# Nanobody design review: a MarR family regulator

The target is a MarR family EPS-associated transcriptional regulator from Betaproteobacteria.

Target sequence: MTPEEQASFRLLRAVQQHPEYSQRELAQAVGLSLGRTNYVLRALIEKGWVKIDRFMQSTEKVNKTAYILTPTGLHHRLMLTRNYINRKKQEYAALESELAVLLAEEGEGARSKPVTGFGGPTQQ

Starting nanobody, numbered sequentially along the chain: QVQLVESGGGLVQAGGSLRLSCAASRSLSDDYDMGWYRQAPGKQRELVADISYSGTGDYADSVKGRFTIARDNAKNTAYLQMNSLKPEDTAVYYCNALNSENFFDQLWGQGTQVTVSS

Every structure and binding outcome described here is a computational prediction, not a measurement.

## Step 1: E to K at position 101

E to K at position 101 in CDR3, versus the starting baseline: stronger predicted binding. The glutamate only grazes target R24, and the lysine has no lasting partner, so direct contacts do not explain the gain. K101 joins the baseline.

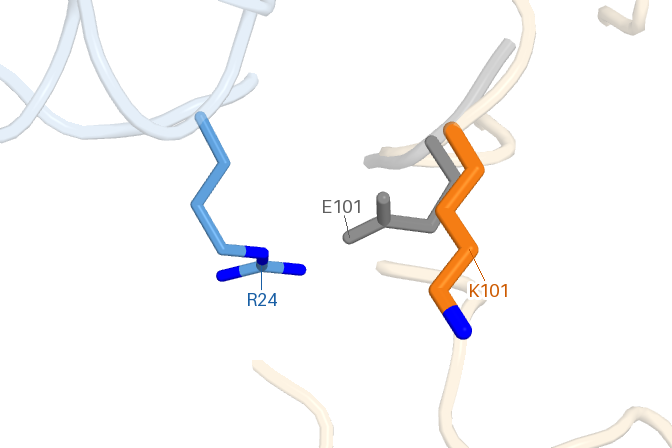
E to K at position 101 near target R24, with the old side chain in gray, the new one in orange and the target in blue. Each close-up shows one of several predicted models, with close polar atoms joined by dashes; only those that persist from model to model count as bonds in the text.

## Step 2: Q to E at position 106

This step models Q to E at position 106 in CDR3, which appears to leave binding about the same. A hydrogen bond to target R42 becomes a salt bridge, while binder Y37 loses contact with target Y39 and binder L98 with target L34. These changes may cancel out. The baseline keeps Q106.

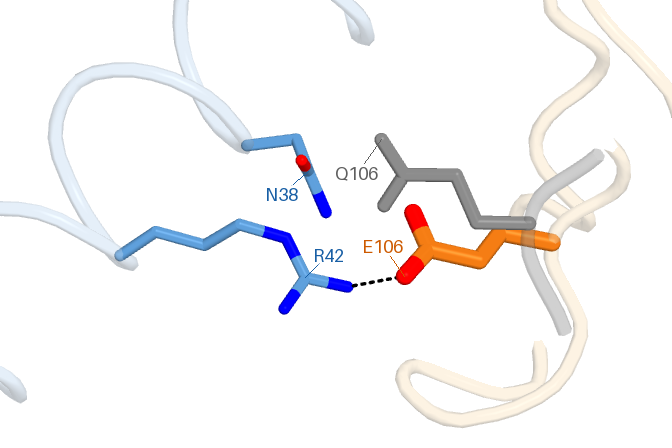
Q to E at position 106, with target N38 and R42.

## Step 3: D to R at position 30, S to G at position 100

D to R at position 30 in CDR1, with S to G at position 100 in CDR3, makes predicted binding stronger. Binder D30 has no stable contact, and its replacement merely brushes target R24. The serine hydrogen-bonds to target R24 and rests against L34, whereas the glycine forms backbone-to-backbone hydrogen bonds with target Q23 and R24. Binder D31 also gains a backbone hydrogen bond to target R24, and binder F103 now meets target Q23.

Having no side chain, glycine plausibly lets the loop settle closer to the target helix, although this step does not separate the mutations. Both are carried forward.

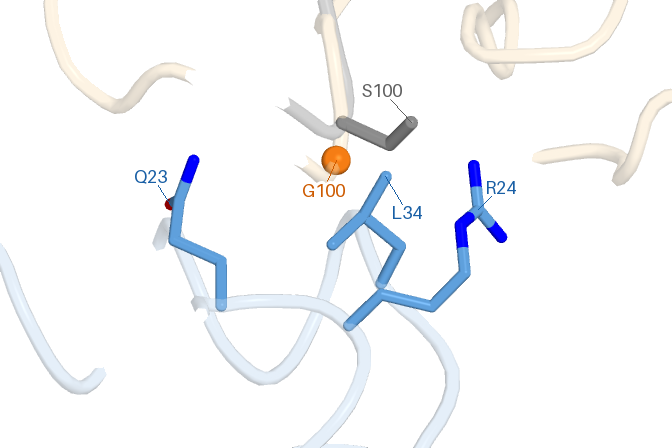
S to G at position 100, with target Q23, R24 and L34.

## Step 4: D to F at position 50, D to N at position 58

Following D to F at position 50 and D to N at position 58, both in CDR2, the complex is predicted to be far less stable. In the baseline, both aspartates hydrogen-bond to target S33, and binder D50 also bonds to the backbone of target G35.

The variant cannot be placed reliably, so its contacts are unknown. A small carboxylate suits the exposed backbone near the start of a helix, and a phenyl ring is probably a poor substitute. Neither mutation is kept.

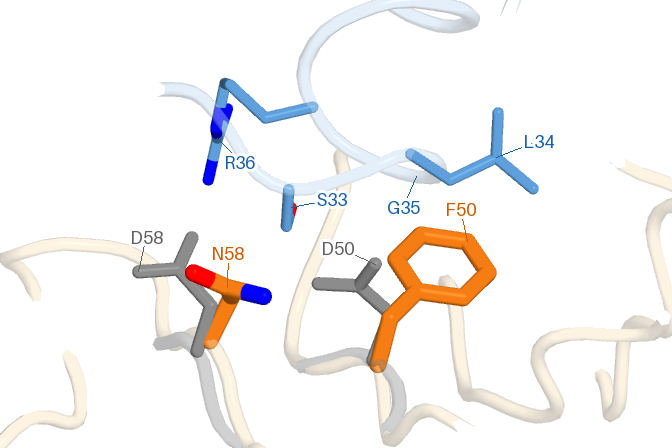
D to F at position 50 and D to N at position 58, overlaid on the baseline pose beside target S33 through R36.

## Step 5: G to Y at position 100

Introduced into the binder, G to Y at position 100 severely compromises predicted affinity. The glycine lies against the backbone of target Q23 and R24, and with tyrosine no convincing binding mode emerges. The ring may not fit, or the loop may need glycine's flexibility. G100 stays.

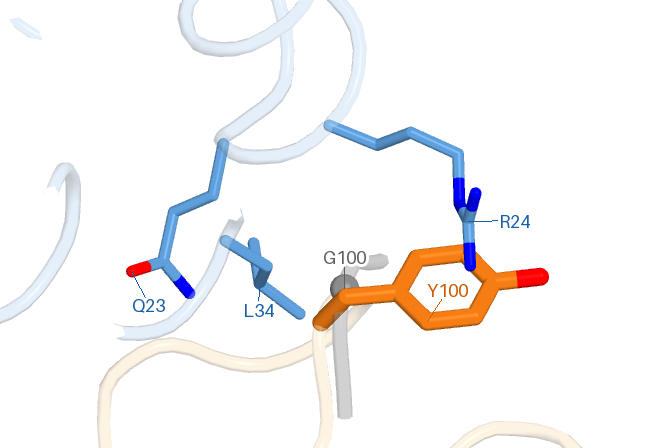
G to Y at position 100, with target Q23, R24 and L34.

## Step 6: D to W at position 33, D to Y at position 50, F to D at position 104

D to W at position 33, D to Y at position 50 and F to D at position 104, versus the baseline: far weaker predicted binding. Before mutation, D33 in CDR1 forms a salt bridge with target R24 and touches L34. Binder D50 bonds to target S33 and G35, and F104 in CDR3 lies against target I52 and R54.

The variant yields no trustworthy complex. Large rings at polar sites and a charge at a packing site could each be responsible. The baseline is unchanged.

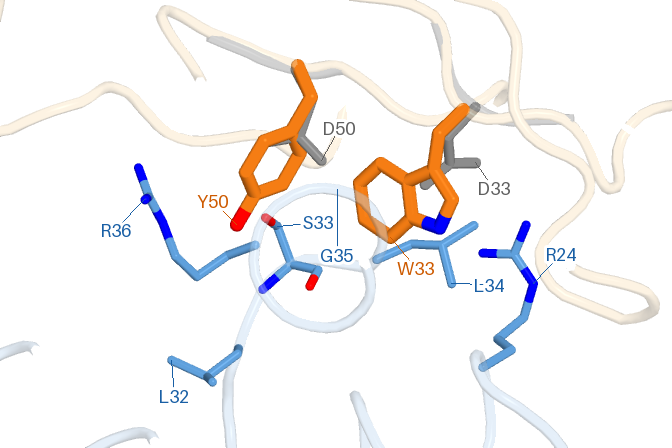
D to Y at position 50 and D to W at position 33, overlaid on the baseline pose beside target R24 and L32 through R36.

## Step 7: R to Q at position 30, G to V at position 100

Modeled here are R to Q at position 30 and G to V at position 100, which appear to impair binding greatly. The variant's placement is too uncertain to assign contacts. In the baseline, binder R30 hardly reaches target R24, while binder G100 bonds directly to the target backbone. Branched valine is therefore the likelier cause, in line with the tyrosine result. Both mutations are dropped.

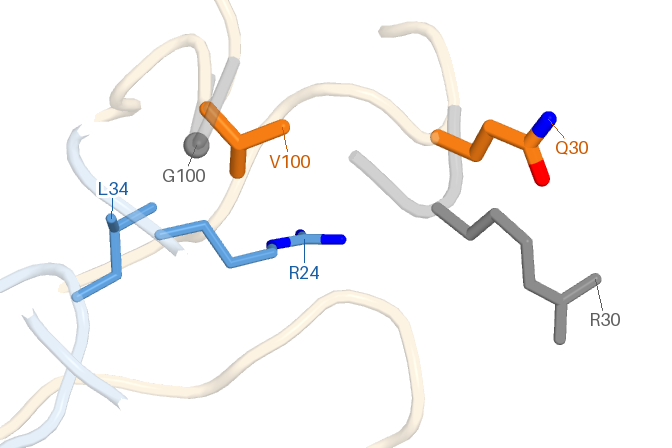
G to V at position 100 and R to Q at position 30, with target R24 and L34.

## Step 8: R to G at position 30

R to G at position 30 makes essentially no difference to predicted binding. Either residue only skims target R24. The arginine side chain thus seems dispensable, which points toward position 100 in steps 3 and 7, though removing binder D30 could also have helped in step 3. The baseline retains R30.

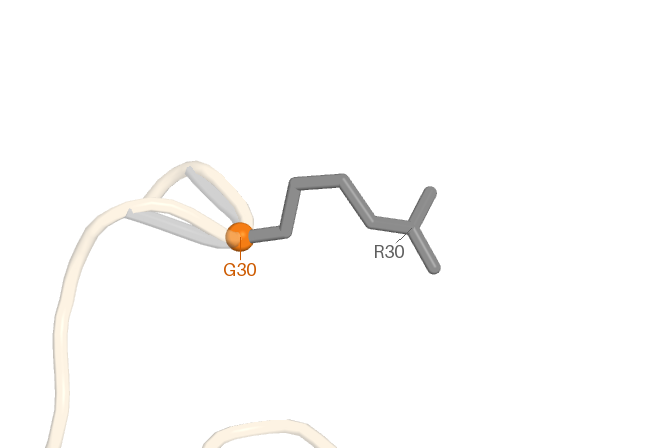
R to G at position 30, with no target residue near enough to be drawn.

## Step 9: D to Y at position 58, F to I at position 103, Q to R at position 106

After D to Y at position 58, F to I at position 103 and Q to R at position 106, the modeled complex is less stable. The tyrosine still touches target S33 but lacks the aspartate's hydrogen bond. F103 in CDR3 sits among target Q23, L41, R42, I45, I52 and Y67, and isoleucine reaches all of these except I45.

The arginine trades a hydrogen bond to target R42 for one to target N38, and brings its positive charge up against that of R42. Repulsion and lost contacts may both contribute. None of the mutations is kept.

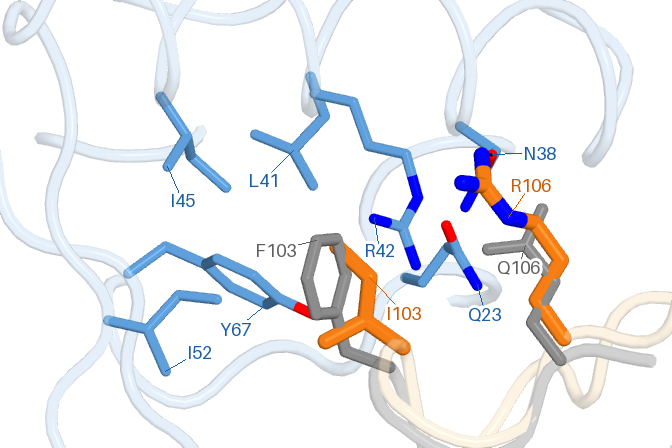
F to I at position 103 and Q to R at position 106, with target residues including N38, R42, I45 and Y67.

## Step 10: D to N at position 50, G to D at position 100

Introduced together, D to N at position 50 and G to D at position 100 give a much lower predicted affinity. The asparagine stays against target G35 but loses the hydrogen bonds to it and to S33. Framework residue L47 also loses contact with target G35.

The new aspartate gains a salt bridge with target R24 and a hydrogen bond to target S22, while still bonding to the target backbone at Q23 and R24. Binder F103 exchanges its contact with target Q23 for T65. The losses at position 50 may outweigh these gains, or replacing glycine may strain the loop. The baseline stands.

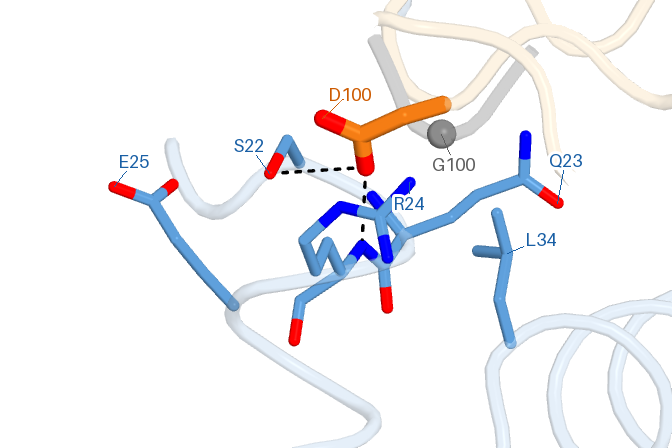
G to D at position 100, with target S22 through E25 and L34.

## Step 11: D to M at position 33, N to V at position 99, Q to H at position 106

D to M at position 33, N to V at position 99 and Q to H at position 106, versus the baseline: much weaker computed binding. The original residues supply, respectively, a salt bridge to target R24, a backbone hydrogen bond to target Q23 and a hydrogen bond to target R42. Methionine cannot form that salt bridge, and valine may distort CDR3, but without a dependable structure the cause remains open. All are discarded.

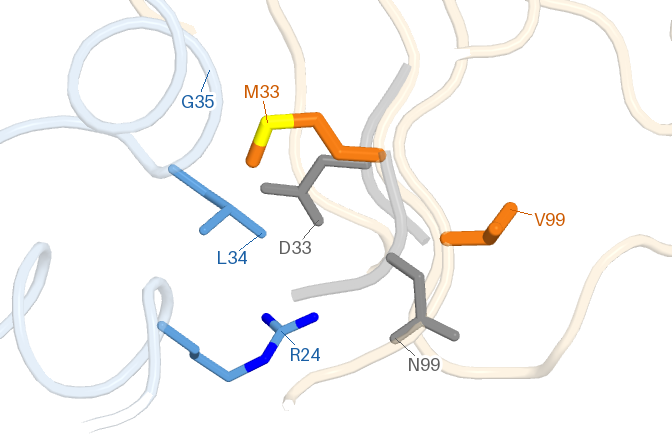
D to M at position 33 and N to V at position 99, with target R24, L34 and G35.

## Step 12: Q to N at position 106

The model with Q to N at position 106 appears to bind about as well as the baseline. The shorter amide gives up the hydrogen bond to target R42 and only just reaches that residue and target N38. Binder F103 also loses touch with target Q23. As in step 2, the exact interaction at position 106 seems to matter little. Q106 remains.

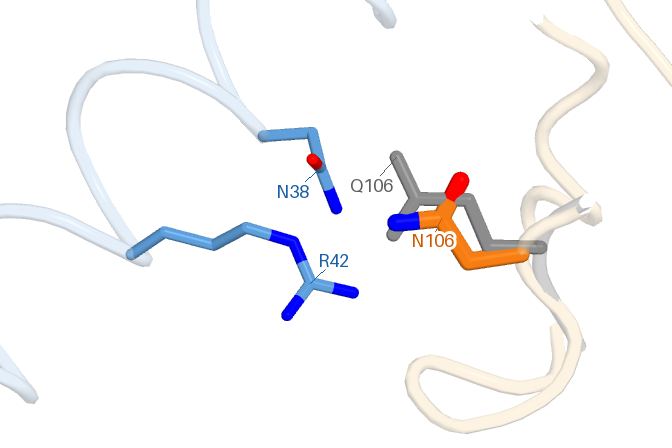
Q to N at position 106, with target N38 and R42.

## Step 13: D to E at position 50, G to Y at position 100, F to Q at position 104

D to E at position 50, G to Y at position 100 and F to Q at position 104 make predicted binding far weaker. No credible arrangement is found, so the baseline's contacts at these sites, with target S33 and G35, Q23 and R24, and I52 and R54, cannot be traced. The tyrosine alone is very damaging in step 5, so this result says little about the other mutations. None is carried forward.

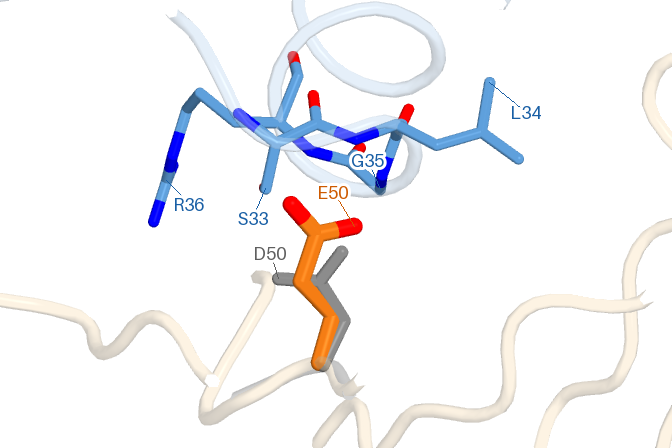
D to E at position 50, overlaid on the baseline pose beside target S33 through R36.

## Step 14: D to Q at position 33

Following D to Q at position 33, the complex is predicted to be less stable. Glutamine preserves the packing against target L34 but loses the salt bridge with target R24. Because the mutation comes alone, it suggests that the negative charge is useful here. D33 stays.

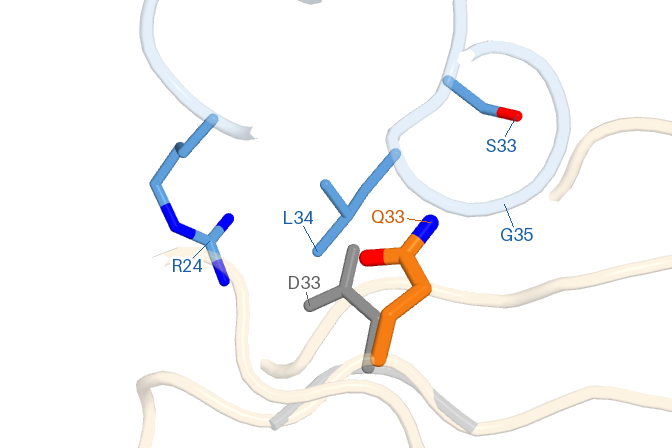
D to Q at position 33, with target R24, S33, L34 and G35.

## Step 15: D to A at position 58, N to H at position 99, F to H at position 103

Introduced into the binder, D to A at position 58, N to H at position 99 and F to H at position 103 improve predicted affinity. The alanine gives up the hydrogen bond to target S33 and scarcely touches it. Binder H99 keeps the backbone hydrogen bond to target Q23.

Binder H103 no longer packs against target Q23, L41 or I45, but retains R42, I52 and Y67. It adds a hydrogen bond to target Y67, along with packing and a backbone hydrogen bond to target T65. That threonine also pairs with the backbone of binder K101 and touches binder F104. Meanwhile, binder Y37 loses contact with target Y39, and binder G100 loses its bond to target Q23.

Histidine's polar ring may help seat CDR3 along the target strand, but no mutation is isolated. All three enter the baseline.

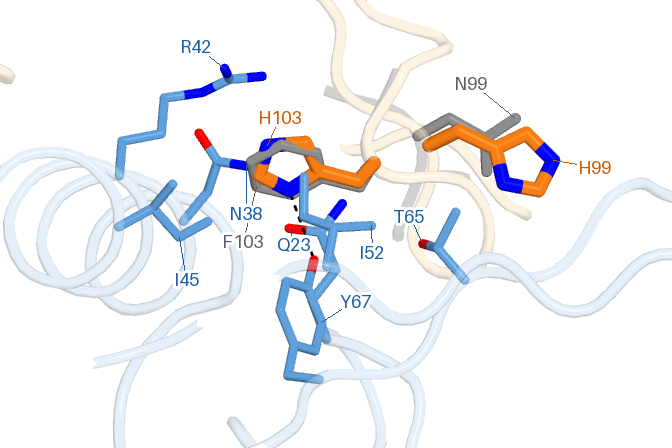
F to H at position 103 and N to H at position 99, with target residues including Q23, R42, I52, T65 and Y67.

## The accumulated mutations

The best design overall comes from step 15. It carries D to R at position 30, D to A at position 58, N to H at position 99, S to G at position 100, E to K at position 101 and F to H at position 103. It is predicted to bind far better than the starting nanobody, with moderate confidence in the modeled interface.

Final sequence: QVQLVESGGGLVQAGGSLRLSCAASRSLSRDYDMGWYRQAPGKQRELVADISYSGTGAYADSVKGRFTIARDNAKNTAYLQMNSLKPEDTAVYYCNALHGKNHFDQLWGQGTQVTVSS

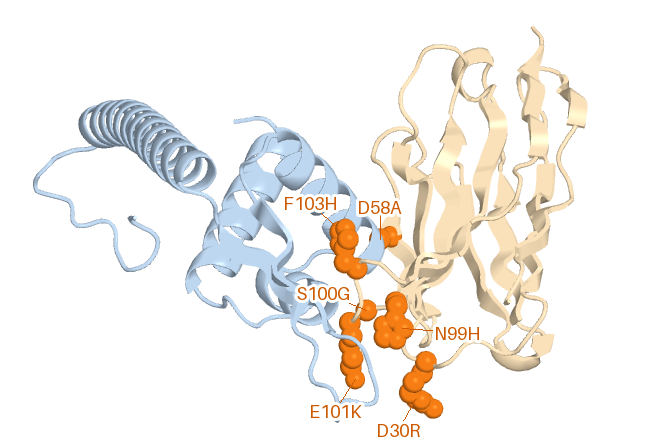
The whole final complex, with the target in pale blue, the binder in pale orange and side chains that differ from the start as orange spheres.

## What this target wants from a binder

The predictions favor aspartate at binder position 33, paired with target R24, and at position 50, bonded to target S33 and G35. The case for D50 is less direct, since every replacement comes with other mutations. Binder L47 and L98 provide nonpolar packing against the helix that holds target L34 through Y39, though neither is varied.

In CDR3, the predictions favor glycine at position 100, close to the backbone of target R24. They also lean toward rings at positions 103 and 104: histidine beside target T65 and Y67, and phenylalanine against target I52 and R54. Both ring preferences rest on combined mutations.

There is more freedom elsewhere in the binder. Position 30 accepts glycine, position 58 can be alanine, and position 106 tolerates glutamate or asparagine. At position 101, lysine is preferred to glutamate.

The clearest changes to avoid are a bulky side chain at position 100 and loss of the charge at position 33. More tentatively, the predictions disfavor replacing binder D50 or placing a positive charge next to target R42.